A binder for this site on the CRISPR-associated endonuclease Cas9 from Mycoplasmatota faces a mixed surface of oily side chains, charged groups and loop backbone. The chemical problem is to cover that surface without stranding polar groups away from water. All structures and binding effects here are model predictions, and experiments might show something different.

Target sequence: MEISKEFAIRFWEAIYGREELVFDCFGTQIYKEDYGNTTLKRQTAKGESSYYGWTIDHILPISKGGDNSLNNLKVMHWLNNKEKSDKTSFIIDDVEYEVYKCKMGIDGYRGYGIQEKNTKKRVDWKARLKKHF

Starting binder: NDKEFLKKLLKALKKAVKDEEEDKQEETEDPKISRVNAVQGVIRKNLKVSEEKFFKLTEAALAIVNLNDGITPEEFAEEVLKIVKEILKQ

Backbone model:
Amino acid sequence: MEISKEFAIRFWEAIYGREELVFDCFGTQIYKEDYGNTTLKRQTAKGESSYYGWTIDHILPISKGGDNSLNNLKVMHWLNNKEKSDKTSFIIDDVEYEVYKCKMGIDGYRGYGIQEKNTKKRVDWKARLKKHF
Amino acid sequence: NDKEFLKKLLKALKKAVKDEEEDKQEETEDPKISRVNAVQGVIRKNLKVSEEKFFKLTEAALAIVNLNDGITPEEFAEEVLKIVKEILKQ
Repeated sequence: MEISKEFAIRFWEAIYGREELVFDCFGTQIYKEDYGNTTLKRQTAKGESSYYGWTIDHILPISKGGDNSLNNLKVMHWLNNKEKSDKTSFIIDDVEYEVYKCKMGIDGYRGYGIQEKNTKKRVDWKARLKKHF
Repeated sequence: NDKEFLKKLLKALKKAVKDEEEDKQEETEDPKISRVNAVQGVIRKNLKVSEEKFFKLTEAALAIVNLNDGITPEEFAEEVLKIVKEILKQ
């Protein structure tokens, strides 16, 4: 099942509100209207060209038993998602990450997160602190 | 029969949304995402719908929370039930 653009935009809006330019969970900038775009480069304020395209990532890949529950989905820059691929252990910017299983709710609904392998520091917690501090 | 199912489903939806809001956040998830995730759990437990319909239901639920910052658990559950009714007609 392929995630539609409309779904992805509503998912973005639930997380980021009205923001057009934000950071993904690894700190890479993404631009709202560039969903699914892997070819458009935009100039930064410094005059450098960069990609801002993003996708919805399955934290636990479907191939490894993941599902489409919202707690298994993340907004992610397309290059970071490409590096993660269908793996549960991966390297981004020389930091090793791993997928971990969240203990969520007694009602039997479970989710997954991403953490730094060595420190066990949760990726989502780190990004949220950066944004709200 | 259908009325009783829908009544039980509504109760389950209301409970799931209320319980999720009482959960003190150790997670990094946005409150809107958590709220919709709670109703997804009820839907998966109580309904057999295609993945396409499940996505359509989720998409509509996201639209509701995005447009209604002050929606209560009870109001959200009622809106989700309307979506479920519409999806089941298809």

The minibinder meets the target mainly through its second and third helices and the loop before helix 2. Each mutant edits the working design, meaning the best binder so far, and is compared with it.

## Mutant 1

Q: Binder loop residue D30 rests against target I15. What does D30F do?

A: The calculation shows no real preference. The ring touches target I15 and W125, but binder T28 loses target D124, so gain and loss may cancel. D30 stays.

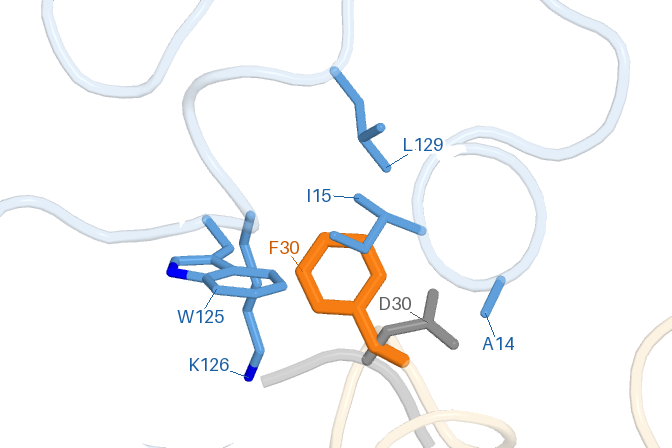
D30F near target I15 and W125, with the old side chain gray, the new one orange and target residues blue. Each close-up shows one of several predicted models, with close polar atoms joined by dashes; only those that persist from model to model count as bonds in the text.

## Mutant 2

Q: In helix 2, Q40 touches target S69 and L70 and hydrogen-bonds to the L70 backbone. In helix 3, L62 lies against target F7, R10, F11 and L70. How does Q40V/L62I fare?

A: It is strongly disfavored, with no reliable placement on the target. Valine cannot make the side-chain hydrogen bond, and both replacements branch close to the backbone, which may spoil the fit.

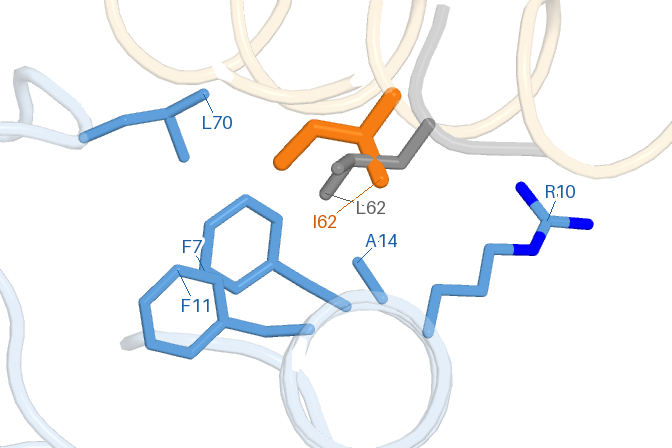
L62I beside target F7, R10, F11 and L70.

## Mutant 3

Q: Loop residue E27 has no stable partner, while Q40 bonds to the target L70 backbone. What about E27R/Q40L?

A: The calculation disfavors it. R27 finds no partner either. L40 still touches target L70 but gives up the hydrogen bond and S69, and binder E51 loses its bond to target N68. The missing amide is the likelier cause.

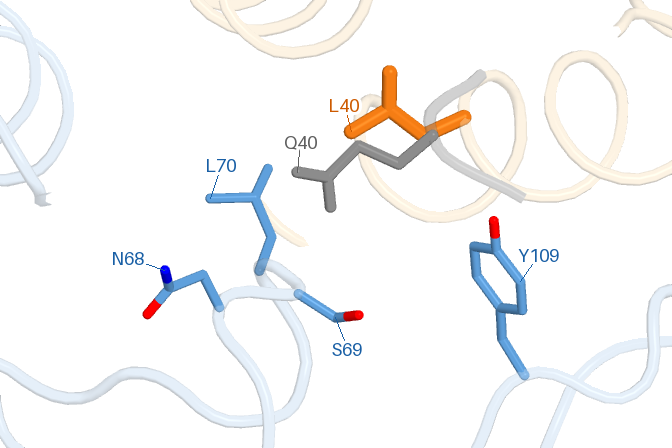
Q40L beside target N68, S69 and L70.

## Mutant 4

Q: T28, in the binder loop, leans on target D124. Does T28S change anything?

A: The result is about even. Serine, one methyl smaller, makes no lasting contact, suggesting that the D124 contact is worth little. T28 stays.

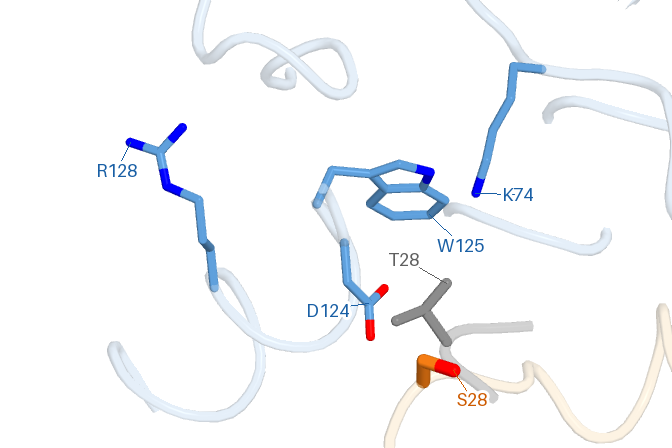
T28S near target D124 and W125.

## Mutant 5

Q: G41 in helix 2 grazes target Y109, and A63 in helix 3 touches target R10. What follows from G41A/A63V?

A: The pair is favored by the calculation and becomes the working design. A41 brushes target D107 and V63 keeps R10, although binder E59 loses its hold on that arginine. Alanine may steady the helix and valine may cover R10 better, but their contributions cannot be separated.

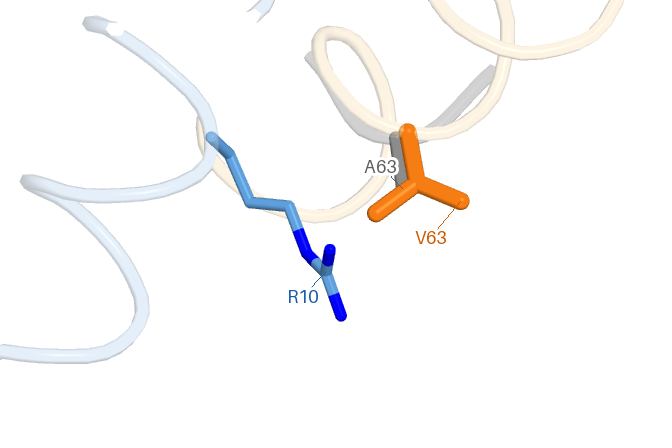
A63V beside target R10.

## Mutant 6

Q: In the loop, E27 now just reaches target K126, and T28 touches target D124. How does E27D/T28V compare?

A: It is neither favored nor disfavored, and is not kept. Neither new residue holds a contact, so both old contacts appear dispensable.

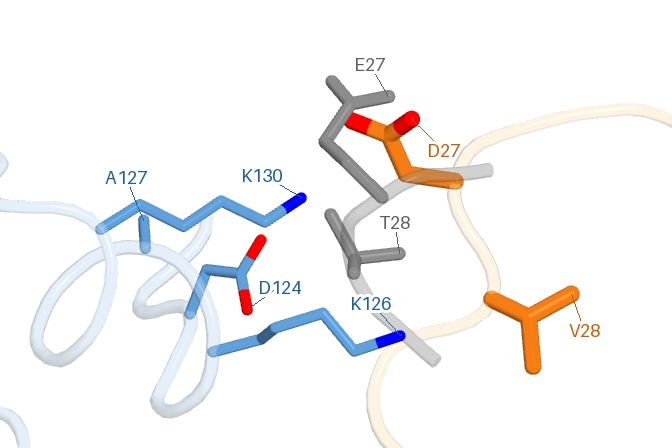
E27D/T28V near target D124 and K126.

## Mutant 7

Q: Q40 bonds to the target L70 backbone, and F55 in helix 3 nestles among target M1, I3, F7 and N68. What does Q40L/F55D do?

A: The calculation comes down heavily against it and finds no dependable complex. Q40L again removes the amide, while F55D offers a small charged group to a largely oily patch, probably adding to the damage.

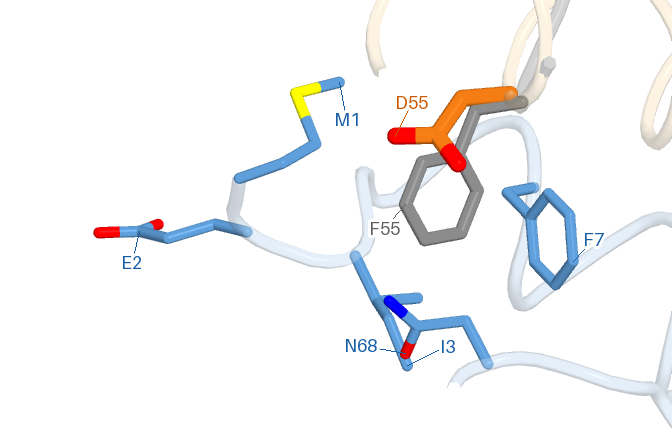
F55D laid onto the earlier design's pose, near target M1, I3, F7 and N68.

## Mutant 8

Q: Q40 meets target S69 and L70, and L62 meets target F7, R10, F11 and L70. What happens with Q40E/L62F?

A: This mutant is strongly disfavored. Both residues keep those neighbors, but the binder shifts. Its R44 gains a salt bridge to target D67, while its K32 and I33 lose target A14 and F11, respectively. The larger ring may displace the helices, and the new charge may also cost.

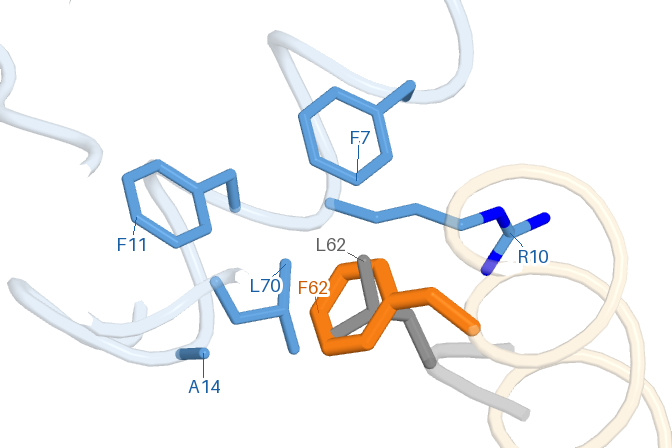
L62F among target F7, R10, F11 and L70.

## Mutant 9

Q: I33 in helix 2 sits among target F11, A14, I15 and L70, and Q40 reaches the L70 backbone. How is I33K/Q40N received?

A: It is heavily disfavored, and its position on the target is uncertain. Lysine brings charge into a nonpolar cluster, and asparagine may be too short to stand in for glutamine.

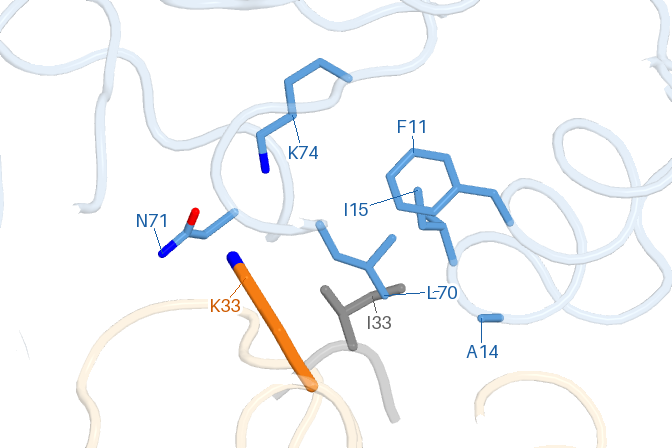
I33K laid onto the earlier design's pose, near target F11, A14, I15 and L70.

## Mutant 10

Q: I33 occupies that same cluster, and N37, one turn along, touches target N71. What comes of I33Y/N37E?

A: The calculation strongly disfavors the pair and gives no trustworthy arrangement. Tyrosine may be too bulky for the cluster, or glutamate poorly suited to the target loop.

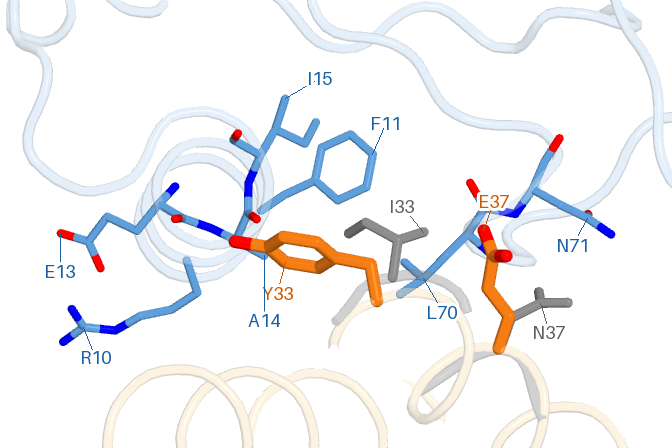
I33Y/N37E laid onto the earlier design's pose, near target F11, I15, L70 and N71.

## Mutant 11

Q: F55 and L62 flank target F7, with F55 also touching target M1, I3 and N68. What is the effect of F55Y/L62V?

A: It is disfavored by a wide margin, with no convincing binding geometry. The added hydroxyl may lack room, or the shorter valine may leave a gap. Even chemically similar replacements can be costly.

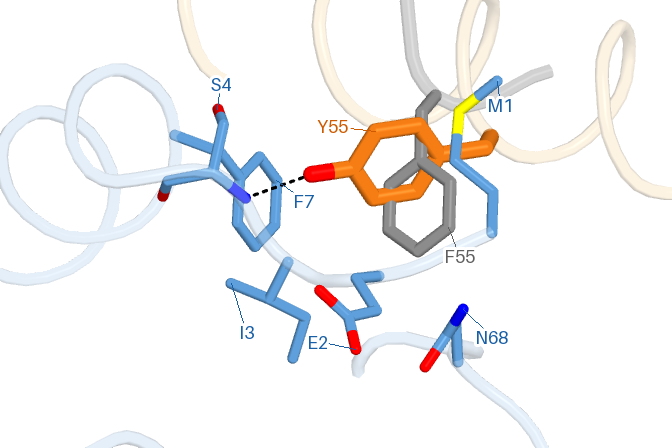
F55Y near target M1, I3, F7 and N68.

## Mutant 12

Q: D30 skims target A14, I15 and K126. N66 in helix 3 touches target E13 and hydrogen-bonds to the backbone of target R10 and A14. How does D30N/N66D do?

A: It is disfavored, and the binder moves. N30 bonds to the target I15 backbone and touches W125. D66 gains a salt bridge to target R18 but loses both backbone bonds and sits near the negative E13. That exchange plausibly explains the setback, since aspartate lacks asparagine's hydrogen-bond donor.

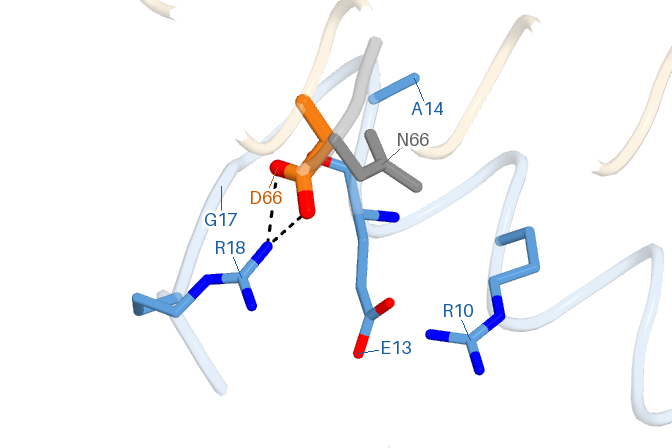
N66D near target R10, E13, A14 and R18.

## Mutant 13

Q: V36 in helix 2 touches target L70, and N66 holds the target backbone at R10 and A14. What about V36A/N66D?

A: The calculation weighs strongly against it, leaving the binder without a credible placement. Reduced cover over target L70 may compound the loss of the N66 amide.

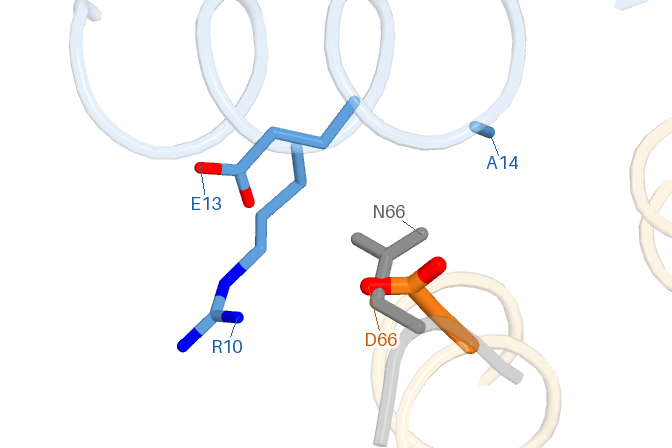
N66D beside target R10, E13 and A14.

## Mutant 14

Q: D30 has only glancing contact with target A14, I15 and K126. What does D30S do?

A: This edit is favored and joins the working design. S30 hydrogen-bonds to the target A14 backbone and touches W125. Binder E26 gains a salt bridge to target R122, while binder E29 loses a bond to target K126. Phenylalanine also reached W125 without benefit, so the small hydroxyl's bond to A14 is the likelier explanation.

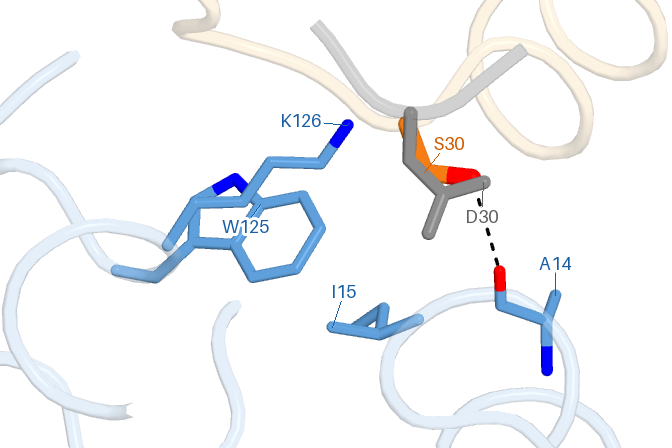
D30S near target A14, I15 and W125.

## Mutant 15

Q: A12 in helix 1 has no regular target contact, and E51 in helix 3 grazes target N68. How does A12L/E51Q compare?

A: The calculation disfavors this pair. L12 finds no partner and Q51 touches target M1. These contacts do not explain the result.

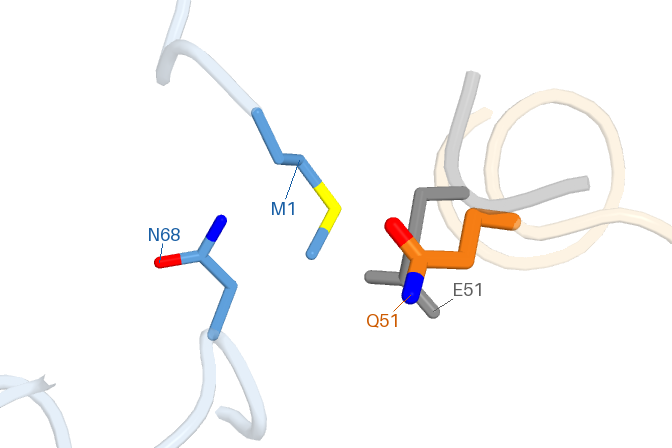
E51Q near target M1 and N68.

## Mutant 16

Q: Loop residue E29 brushes target W125, and R44 in helix 2 skims target D67, N68 and S69. What happens with E29P/R44S?

A: The calculation favors it, and both edits carry forward. P29 settles against target W125 and S44 against target Y109. Binder Q40 adds a bond to the target N68 backbone and a contact with Y109, and binder L62 picks up target F11. Proline may stiffen the loop and serine may allow a closer approach, though neither is tested alone.

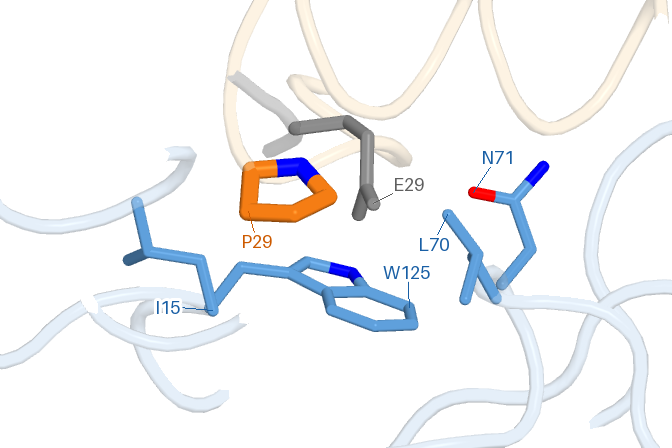
E29P near target I15 and W125.

## Mutant 17

Q: Q40 now bonds to the backbone of target N68 and L70 and touches S69 and Y109. What does Q40E do by itself?

A: It is strongly disfavored by the calculation. E40 keeps the packing and the L70 bond but loses the N68 bond, and binder N37 lets go of target L70 and N71. Glutamate has nearly glutamine's shape, so its charge and inability to donate a hydrogen bond are the probable causes.

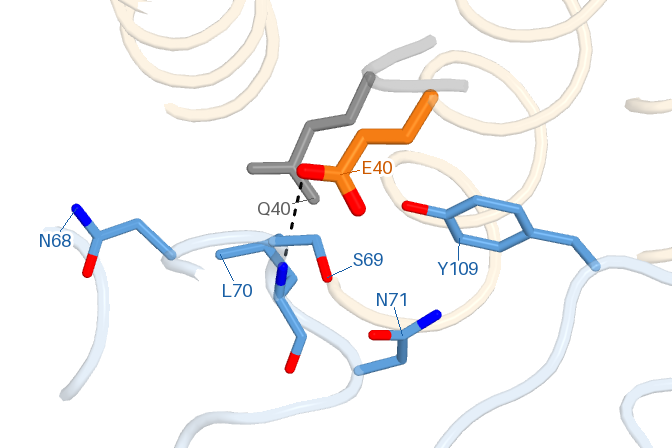
Q40E beside target N68, S69, L70 and Y109.

## Mutant 18

Q: T28 lightly touches target W125, and Q40 makes its two backbone bonds. How does T28V/Q40E fare?

A: It too is strongly disfavored. V28 holds no contact. E40 gains a hydrogen bond to target Y109, and binder E27 gains one to target Y100, but the N68 bond and the contacts of binder N37 disappear again. Since Q40E alone is similarly costly, it probably dominates.

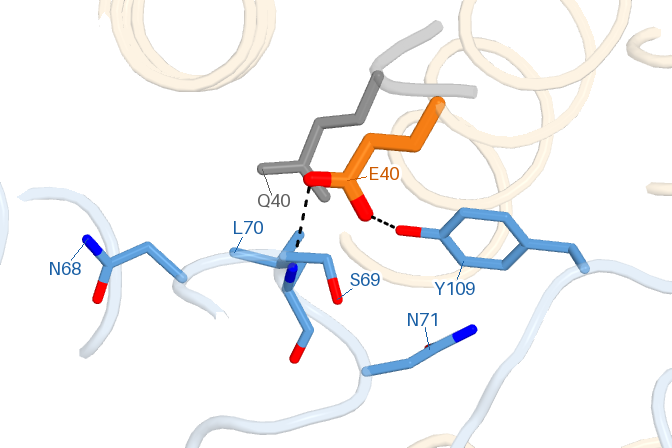
Q40E near target N68, L70, N71 and Y109.

## Mutant 19

Q: A12 now grazes target I106, and E59 in helix 3 lies against target E6 and F7. What comes of A12L/E59M?

A: The pair is disfavored. L12 packs against target I106 and M59 keeps both neighbors, but binder Q40 and S44 lose target Y109, and binder L62 loses target F11. Both mutants carrying A12L fall behind, so leucine may interfere there, although it is never isolated.

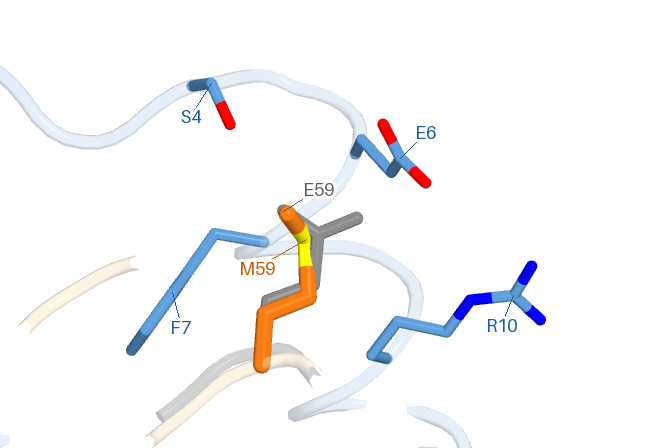
E59M beside target E6 and F7.

## What this target wants

The best design overall is mutant 16, carrying E29P/S30 in the loop alongside the helix edits, or in full E29P/D30S/G41A/R44S/A63V. The calculation strongly favors it over the start and models its interface with confidence.

Final binder: NDKEFLKKLLKALKKAVKDEEEDKQEETPSPKISRVNAVQAVISKNLKVSEEKFFKLTEAALVIVNLNDGITPEEFAEEVLKIVKEILKQ

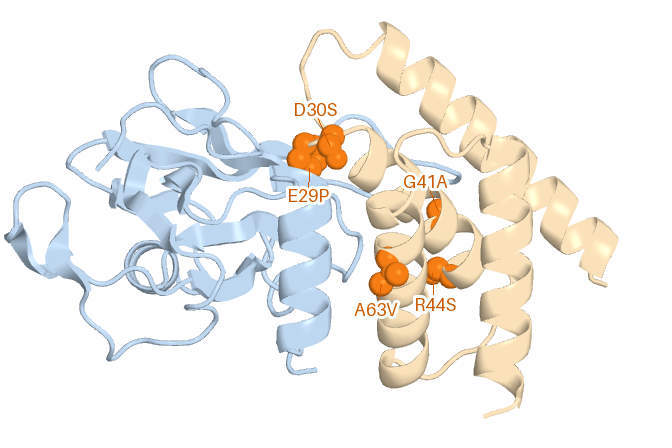
The final complex, with the target pale blue, the binder pale orange and side chains that differ from the start as orange spheres.

The predictions favor a nonpolar core of binder I33, V36, F55 and L62 over target F7, F11, I15 and L70. Every mutant altering this core is strongly disfavored, though each carries two edits.

Around the core, they favor neutral polar side chains that bond to target backbone: binder Q40 to N68 and L70, N37 to L70, N66 to R10 and A14, and S30 to A14. The single edits at 30 and 40 give the clearest evidence.

At the edges, they favor compact residues, supported only as pairs: binder P29 on target W125, A41 and S44 on Y109, and V63 on R10. Binder positions 27 and 28 appear tolerant. The predictions argue against resizing or charging the core, and against replacing the backbone-binding amides with acids, even when a new salt bridge or hydrogen bond appears.